# Mutating a minibinder against the Tir chaperone CesT

The target, Tir chaperone protein (CesT) from Burkholderiales, possibly a single domain: MSREVAEGLTQFFQSLLDEEGINRGQVQWDEQAQTSDLIFKFDGRNYILIADADDVDFVRLLFPNFWPIENDAELAGALQAISFVNSHCKGVKVHATPDNTNMAATIEFLLTAGQPQMSSALFLRYLRMLNNGAEEFARVMRAMAAPQQG

The starting binder, 94 residues long: MELEEILDRFLRYYGYDFDLSNNPRFLLDVFFTEGDDSDLPVILDLLREYLGSVVDRERGARYLKRILDRAREEHGVDDEVFDAIIRALEEAAR

In silico complex, binder last:
Amino acid sequence: MSREVAEGLTQFFQSLLDEEGINRGQVQWDEQAQTSDLIFKFDGRNYILIADADDVDFVRLLFPNFWPIENDAELAGALQAISFVNSHCKGVKVHATPDNTNMAATIEFLLTAGQPQMSSALFLRYLRMLNNGAEEFARVMRAMAAPQQG
Amino acid sequence: MELEEILDRFLRYYGYDFDLSNNPRFLLDVFFTEGDDSDLPVILDLLREYLGSVVDRERGARYLKRILDRAREEHGVDDEVFDAIIRALEEAAR
Repeated sequence: MSREVAEGLTQFFQSLLDEEGINRGQVQWDEQAQTSDLIFKFDGRNYILIADADDVDFVRLLFPNFWPIENDAELAGALQAISFVNSHCKGVKVHATPDNTNMAATIEFLLTAGQPQMSSALFLRYLRMLNNGAEEFARVMRAMAAPQQG
Repeated sequence: MELEEILDRFLRYYGYDFDLSNNPRFLLDVFFTEGDDSDLPVILDLLREYLGSVVDRERGARYLKRILDRAREEHGVDDEVFDAIIRALEEAAR
């Protein structure tokens, strides 16, 4: 039932990645999370597409582990940068990983699970939006670390 | 060597799936417990791939050095192999 639908979604995106010639892994089932996961690499970066068997119309596209957090002071600064990026960048949310050791960027969207449709151009735009959010986060962190101009 | 060929070889040898380049701690743990020196080129390529996925390259290199130090403490590592990995990471971070 829901697992088959979630795997159908990841298989749809698998075909889209193949059409674009994007290097990918195999669709994997995560029994604990109840998700179908598809890992792929685009423009030198690692992404995960996640289809949730408990909410089959809901798809999550993840750019994981893009900025290791080195200490508590950085984590505090990261919270400010998160607020800025998430209020100013389209569609993307940046956030710390659950253990607060790294950063991730996420875009979530809805598809009709029984008849998923998405153009390759829109999918690539989502990937660029993820990258933009992650890079803007890093830019803000660098700006916050720079000596204050007198 | 093609990235797909490297990862396919690694999966066959270590029995793990495609996402090893997203988990460099696990990659190094497997390498230091089950691998040998002939695996080093594949390991380095996967570490470089992760480094390319981090937005700040120098920060990524610092992270990889920290997890490499931890793996060495937990498993024991030939100093020559450790030094080779460190040199490759420093070169890739430039």

The site spans target strand residues such as I39, K41, N46 and F63, the loop from N65 to E70, and helix residues such as E74 and A138. Every structure and effect on binding here comes from computation, not experiment. Each variant is made from the best design so far, the parent, and compared with it.

## F18D + R59W

Does F18D + R59W impair predicted binding?

Prediction: Yes, severely. In the parent, binder F18 lies against target R24, G25, I39 and K41. Binder R59 rests on target W67 and P68 and forms salt bridges with E70 and E74. The variant has no reliable pose. Trading a ring for a charge at one site and a charge for a ring at the other plausibly mismatches both.

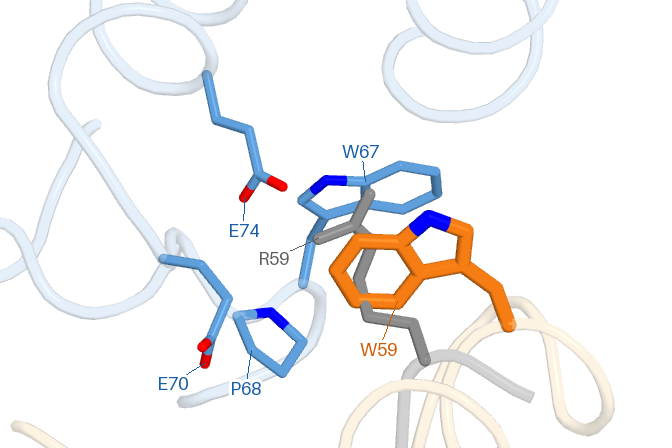
R59W near target W67, P68, E70 and E74, with the old side chain gray, the new one orange and target residues blue. In every panel, a dashed line is a polar contact in that particular model; only those that persist from model to model count as bonds in the text.

## N22R + D56F

Is the N22R + D56F variant expected to bind worse than the parent?

Prediction: Yes, much worse. Binder N22 hydrogen-bonds to target N46, while binder D56 only grazes target F66 and W67. The variant cannot be placed with confidence. Arginine may be too long to replace that short polar contact, though the exposed phenylalanine could also be responsible.

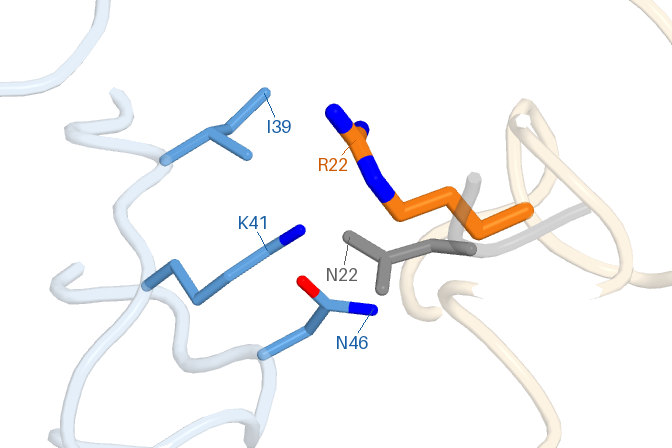
N22R beside target I39, K41 and N46.

## D56N + R59E

True or false: D56N + R59E is predicted to favor binding.

Prediction: False; it strongly disfavors it. No dependable pose emerges. Glutamate at binder position 59 would face target E70 and E74, turning attraction into repulsion, which seems a likelier cause than the mild change at 56.

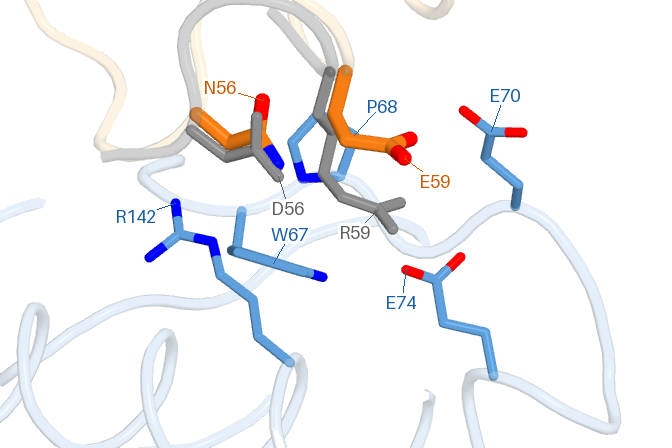
D56N + R59E with target W67, P68, E70, E74 and R142.

## S53R + D56E

Could you assess whether S53R + D56E makes a better or worse binder in the model?

Prediction: A far worse one. Binder S53, in helix 3, sits against target N46 and hydrogen-bonds to its backbone. The variant's placement is uncertain, but arginine probably crowds a spot suited to a small hydroxyl. D56E's share is unknown.

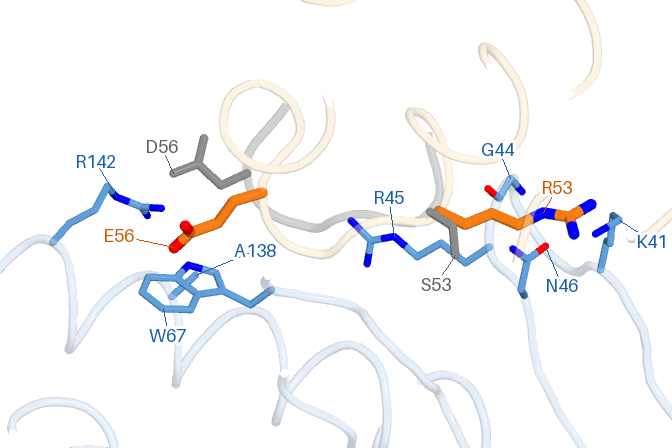
S53R + D56E laid onto the parent's pose, near target R45, N46, W67 and R142.

## F18Y + S53T

Does F18Y + S53T weaken modelled binding?

Prediction: Yes, it does. Binder T53 keeps the hydrogen bond to target N46's backbone and now leans on R45. Binder Y18 retains only target I39 from phenylalanine's broad patch, and binder V55 loses target F63. Even these conservative mutations appear to loosen the packing.

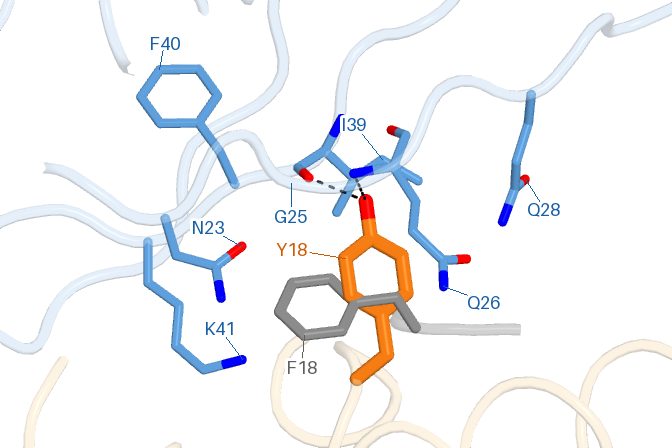
F18Y among target N23, G25, I39 and K41.

## F18N + R62I

Is F18N + R62I worse than the parent in computed binding?

Prediction: Yes, by a wide margin. No trustworthy pose is found. Asparagine lacks the broad nonpolar face of binder F18, and isoleucine cannot make binder R62's salt bridge to target E70. Either loss could matter.

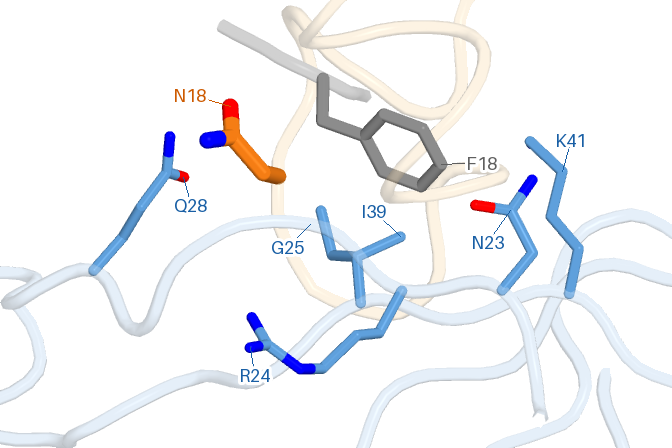
F18N laid onto the parent's pose, near target R24, G25, I39 and K41.

## F18Y + V55S

True or false: F18Y + V55S should favor binding in the model.

Prediction: False; it disfavors it. Binder V55 nestles among target F63, F66, A134, E135 and A138, and its backbone hydrogen-bonds to that of F66. The variant has no well-defined pose. Serine would presumably underfill this largely hydrophobic pocket, but F18Y may contribute too.

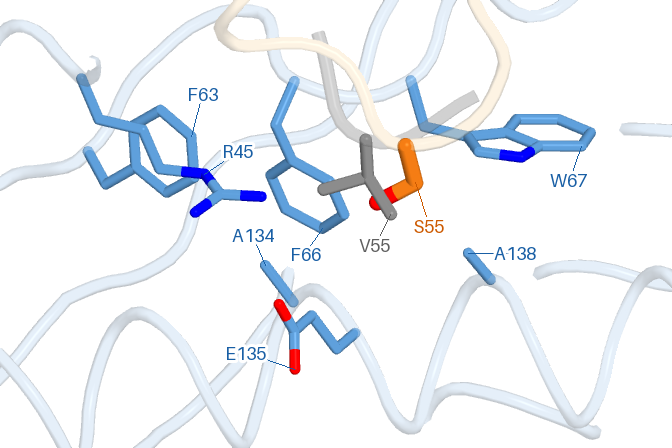
V55S among target F63, F66, A134, E135 and A138.

## R59F + Y63W

Would you expect R59F + Y63W to make a better or worse binder?

Prediction: A much worse one. Binder R59 and Y63, both in helix 4, touch target P68 in the parent; the variant finds no convincing pose. Rings can stack on proline, but phenylalanine offers neither arginine's hydrogen bond to that residue's backbone nor its salt bridges. Tryptophan's bulk may add to the cost.

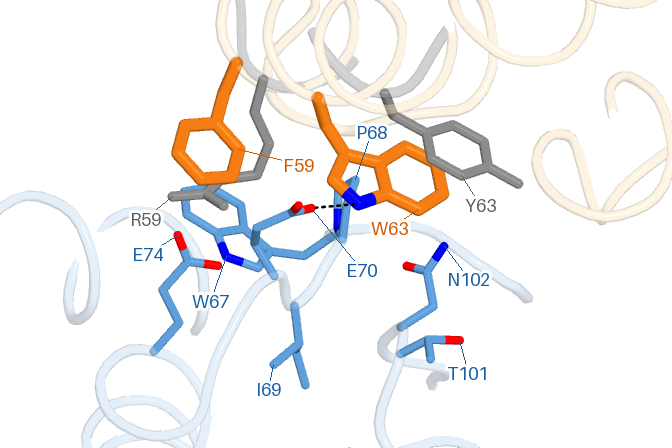
R59F + Y63W near target W67, P68, E70 and E74.

## L11V + D83E

Does L11V + D83E impair predicted binding?

Prediction: No, it improves it. Neither original residue, in binder helices 1 and 5, touches the target steadily. Afterward V11 only brushes target Q28 and E83 remains out of contact, so the contacts do not explain the gain. Both mutations enter the parent.

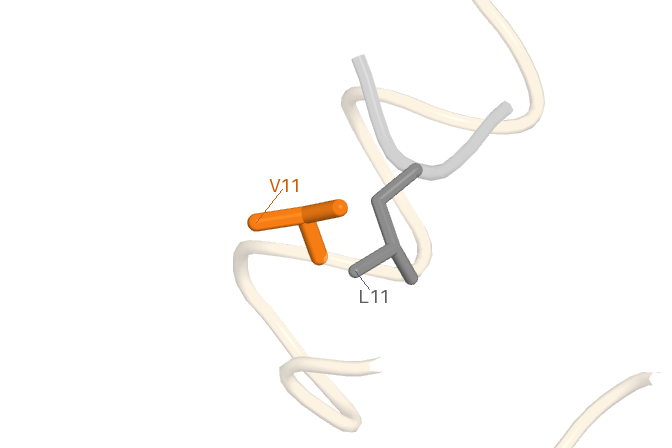
L11V, with the old binder laid onto the new pose and no target residue close enough to draw.

## D19V + R59N

Is the D19V + R59N variant a worse binder than the parent, as modelled?

Prediction: Yes, far worse. Binder position 19 loses its contact with target I39. Binder N59 still touches target W67 but gives up P68, E70 and E74. The pose shifts, and a new salt bridge from binder D56 to target R142 comes with lost hydrogen bonds to target N65. Every replacement of R59 so far removes its positive charge, suggesting that charge matters, though none is tested alone.

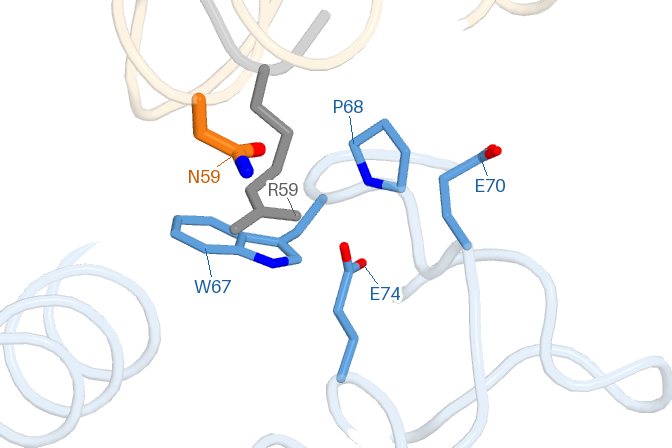
R59N beside target W67, P68, E70 and E74.

## Y63H + R66H

True or false: Y63H + R66H is expected to favor binding.

Prediction: False; binding suffers. Binder H63 still rests on target P68, but H66 loses arginine's salt bridge to target E70, probably because histidine is shorter and mostly uncharged. Elsewhere binder V54 gains target P68, while binder F18 and Y50 lose their links to target I39 and N65.

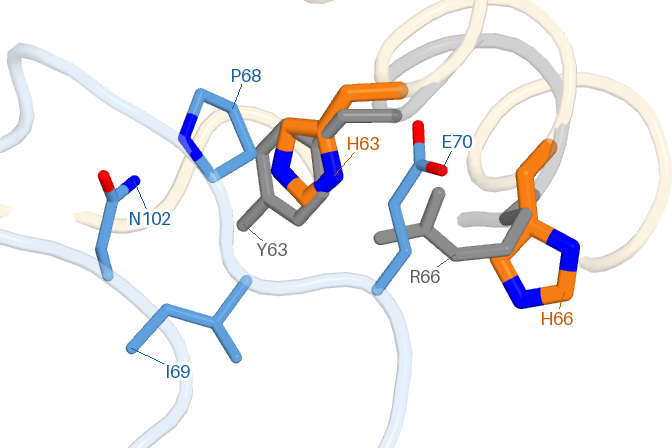
Y63H + R66H near target P68, I69, E70 and N102.

## N22H + G52R

Could you judge whether N22H + G52R gives a better or worse predicted binder?

Prediction: A better one. Binder H22 gives up asparagine's hydrogen bond to target N46, but keeps the packing on N46 and P64 and the backbone bond to N65, and reaches I48. Binder S21 gains a hydrogen bond to target K41, while binder D19 leaves target I39. Position 52 only skims target G44 and R45 before and after. The compact ring may fill its site better, although the mutations cannot be separated. Both are carried forward.

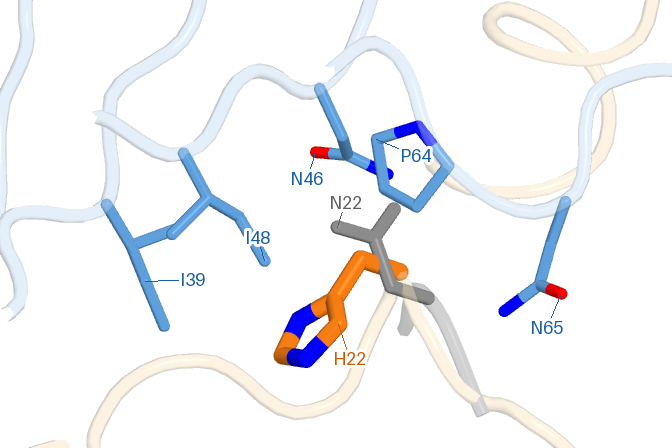
N22H among target I39, N46, I48, P64 and N65.

## F18Y + H22Y

Does F18Y + H22Y harm computed binding?

Prediction: Yes, badly. Binder F18, which only grazes target I39 in this parent, becomes a tyrosine lying on target D37 and I48. Binder Y22 exchanges target N46 for I39. The pose moves, and binder S21 loses its hydrogen bonds to target K41 and N46. The larger rings seem to pull this loop out of register.

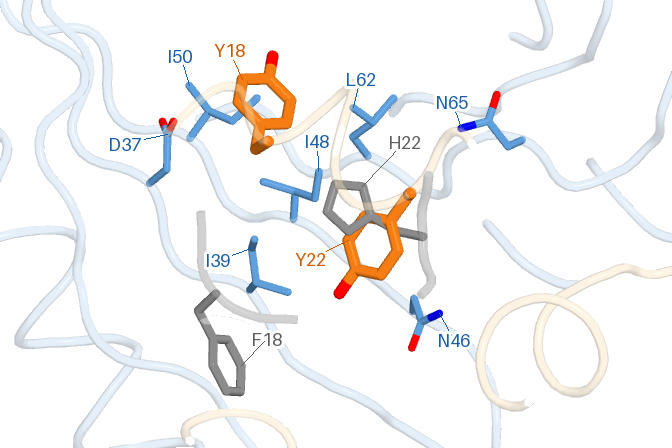
F18Y + H22Y with target D37, I39, N46, I48 and N65.

## S21D + R25K

Is S21D + R25K predicted to bind worse than the parent?

Prediction: Yes, much worse. Binder S21 hydrogen-bonds to target K41 and N46, whereas D21 merely touches target I48. Binder K25 fails to keep arginine's salt bridge with target D99. The binder shifts, and its H22 leaves target N46 and P64. Aspartate might seem a natural partner for target K41, yet no such pair forms.

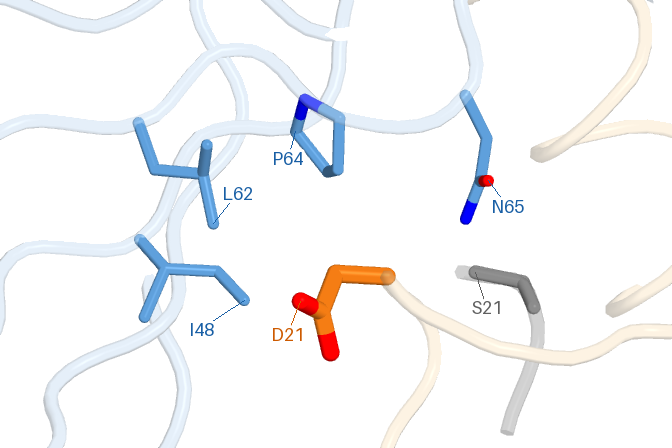
S21D near target I48, L62, P64 and N65, with the old binder laid onto the new pose.

## V54A + D69R

True or false: V54A + D69R would favor modelled binding.

Prediction: False; it is strongly unfavorable. Binder V54 lightly touches target R45, N65, F66 and P68, and alanine grazes only R45. Position 69 has no steady contact either way. Binder V55 also loses target A138, and binder R66 its salt bridge to target E70. V54 may brace its loop, or R69 may disturb helix 4.

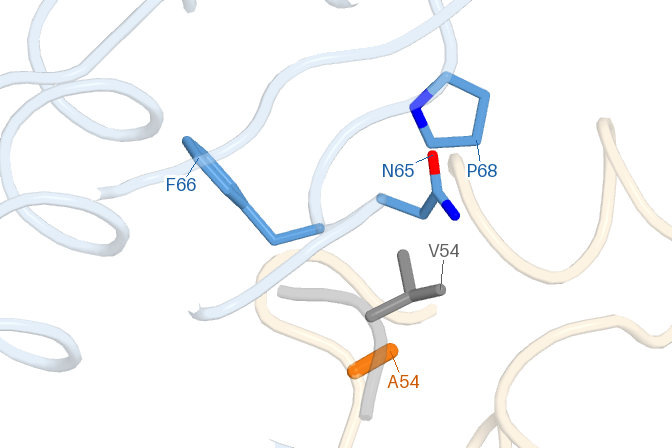
V54A beside target N65, F66 and P68.

## E4A + Y50E

Would you rate E4A + Y50E a better or worse binder in the model?

Prediction: A worse one. Binder position 4 stays clear of the target. Binder Y50 lies on target N65 and hydrogen-bonds to its backbone and to N102, while E50 scarcely reaches target N46. Binder S21 and H22 also lose hydrogen bonds. Glutamate likely cannot replace a ring that both packs and positions a hydroxyl.

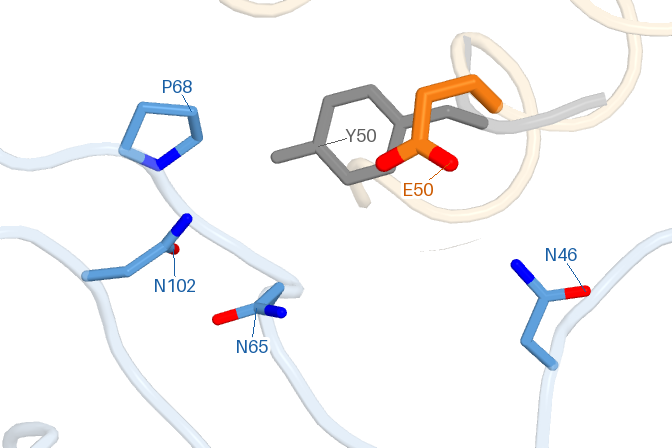
Y50E near target N46, N65, P68 and N102.

## Y14R + F26K

Does Y14R + F26K impair predicted binding?

Prediction: No, it improves it. These positions, in binder helices 1 and 2, make no steady target contact before or after. Swapping aromatic rings for positive charges might act through the binder's fold or overall charge, but the contacts offer no explanation. Both mutations are kept.

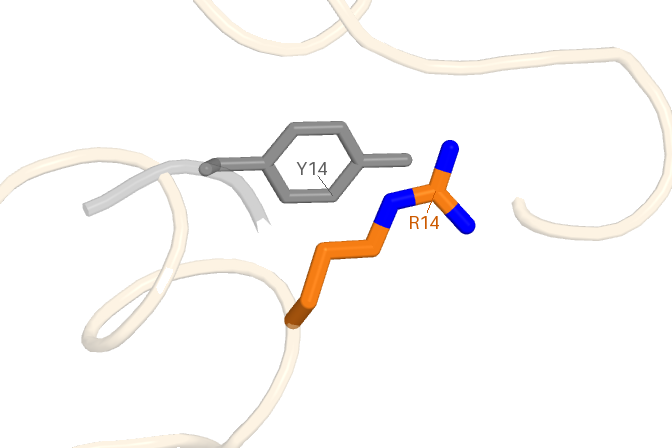
Y14R, with the old binder laid onto the new pose and no target residue close enough to draw.

## The overall best design

The best design carries L11V + Y14R + N22H + F26K + G52R + D83E: MELEEILDRFVRYRGYDFDLSHNPRKLLDVFFTEGDDSDLPVILDLLREYLRSVVDRERGARYLKRILDRAREEHGVDDEVFEAIIRALEEAAR

It is predicted to bind far better than the starting binder, with a confidently modelled interface.

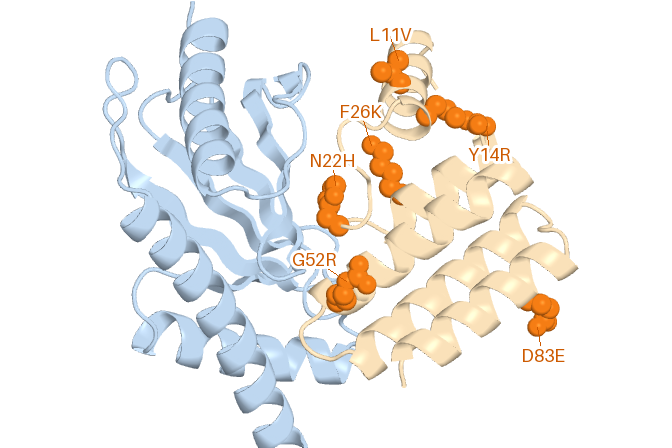
The final complex, with the target pale blue, the binder pale orange and the mutated side chains as orange spheres.

## What this target wants

The predictions favor keeping the central contacts and making changes around them. Since mutations come in pairs, each position's preference is an inference.

Along the target's strands, they favor phenylalanine at binder position 18 against target I39 and K41, a small hydroxyl at 21 for K41 and N46, and a compact histidine at 22 against N46 and P64. In the middle, they favor binder Y50 bonding to target N65 and N102, serine at 53 against the backbone of target N46, and valines at 54 and 55, the latter filling the pocket by target F63 and F66. Acidic target residues appear to want arginine: binder R59, R62 and R66 converge on target E70, R59 also reaches E74, and binder R25 pairs with target D99.

The predictions discourage removing those arginines, putting polar groups at binder positions 18 or 55, adding bulk at 53, going beyond histidine's size at 22, and placing acids at 21 or 50. Positions with little or no target contact are worth exploring, though they too appear in variants with weaker predicted binding.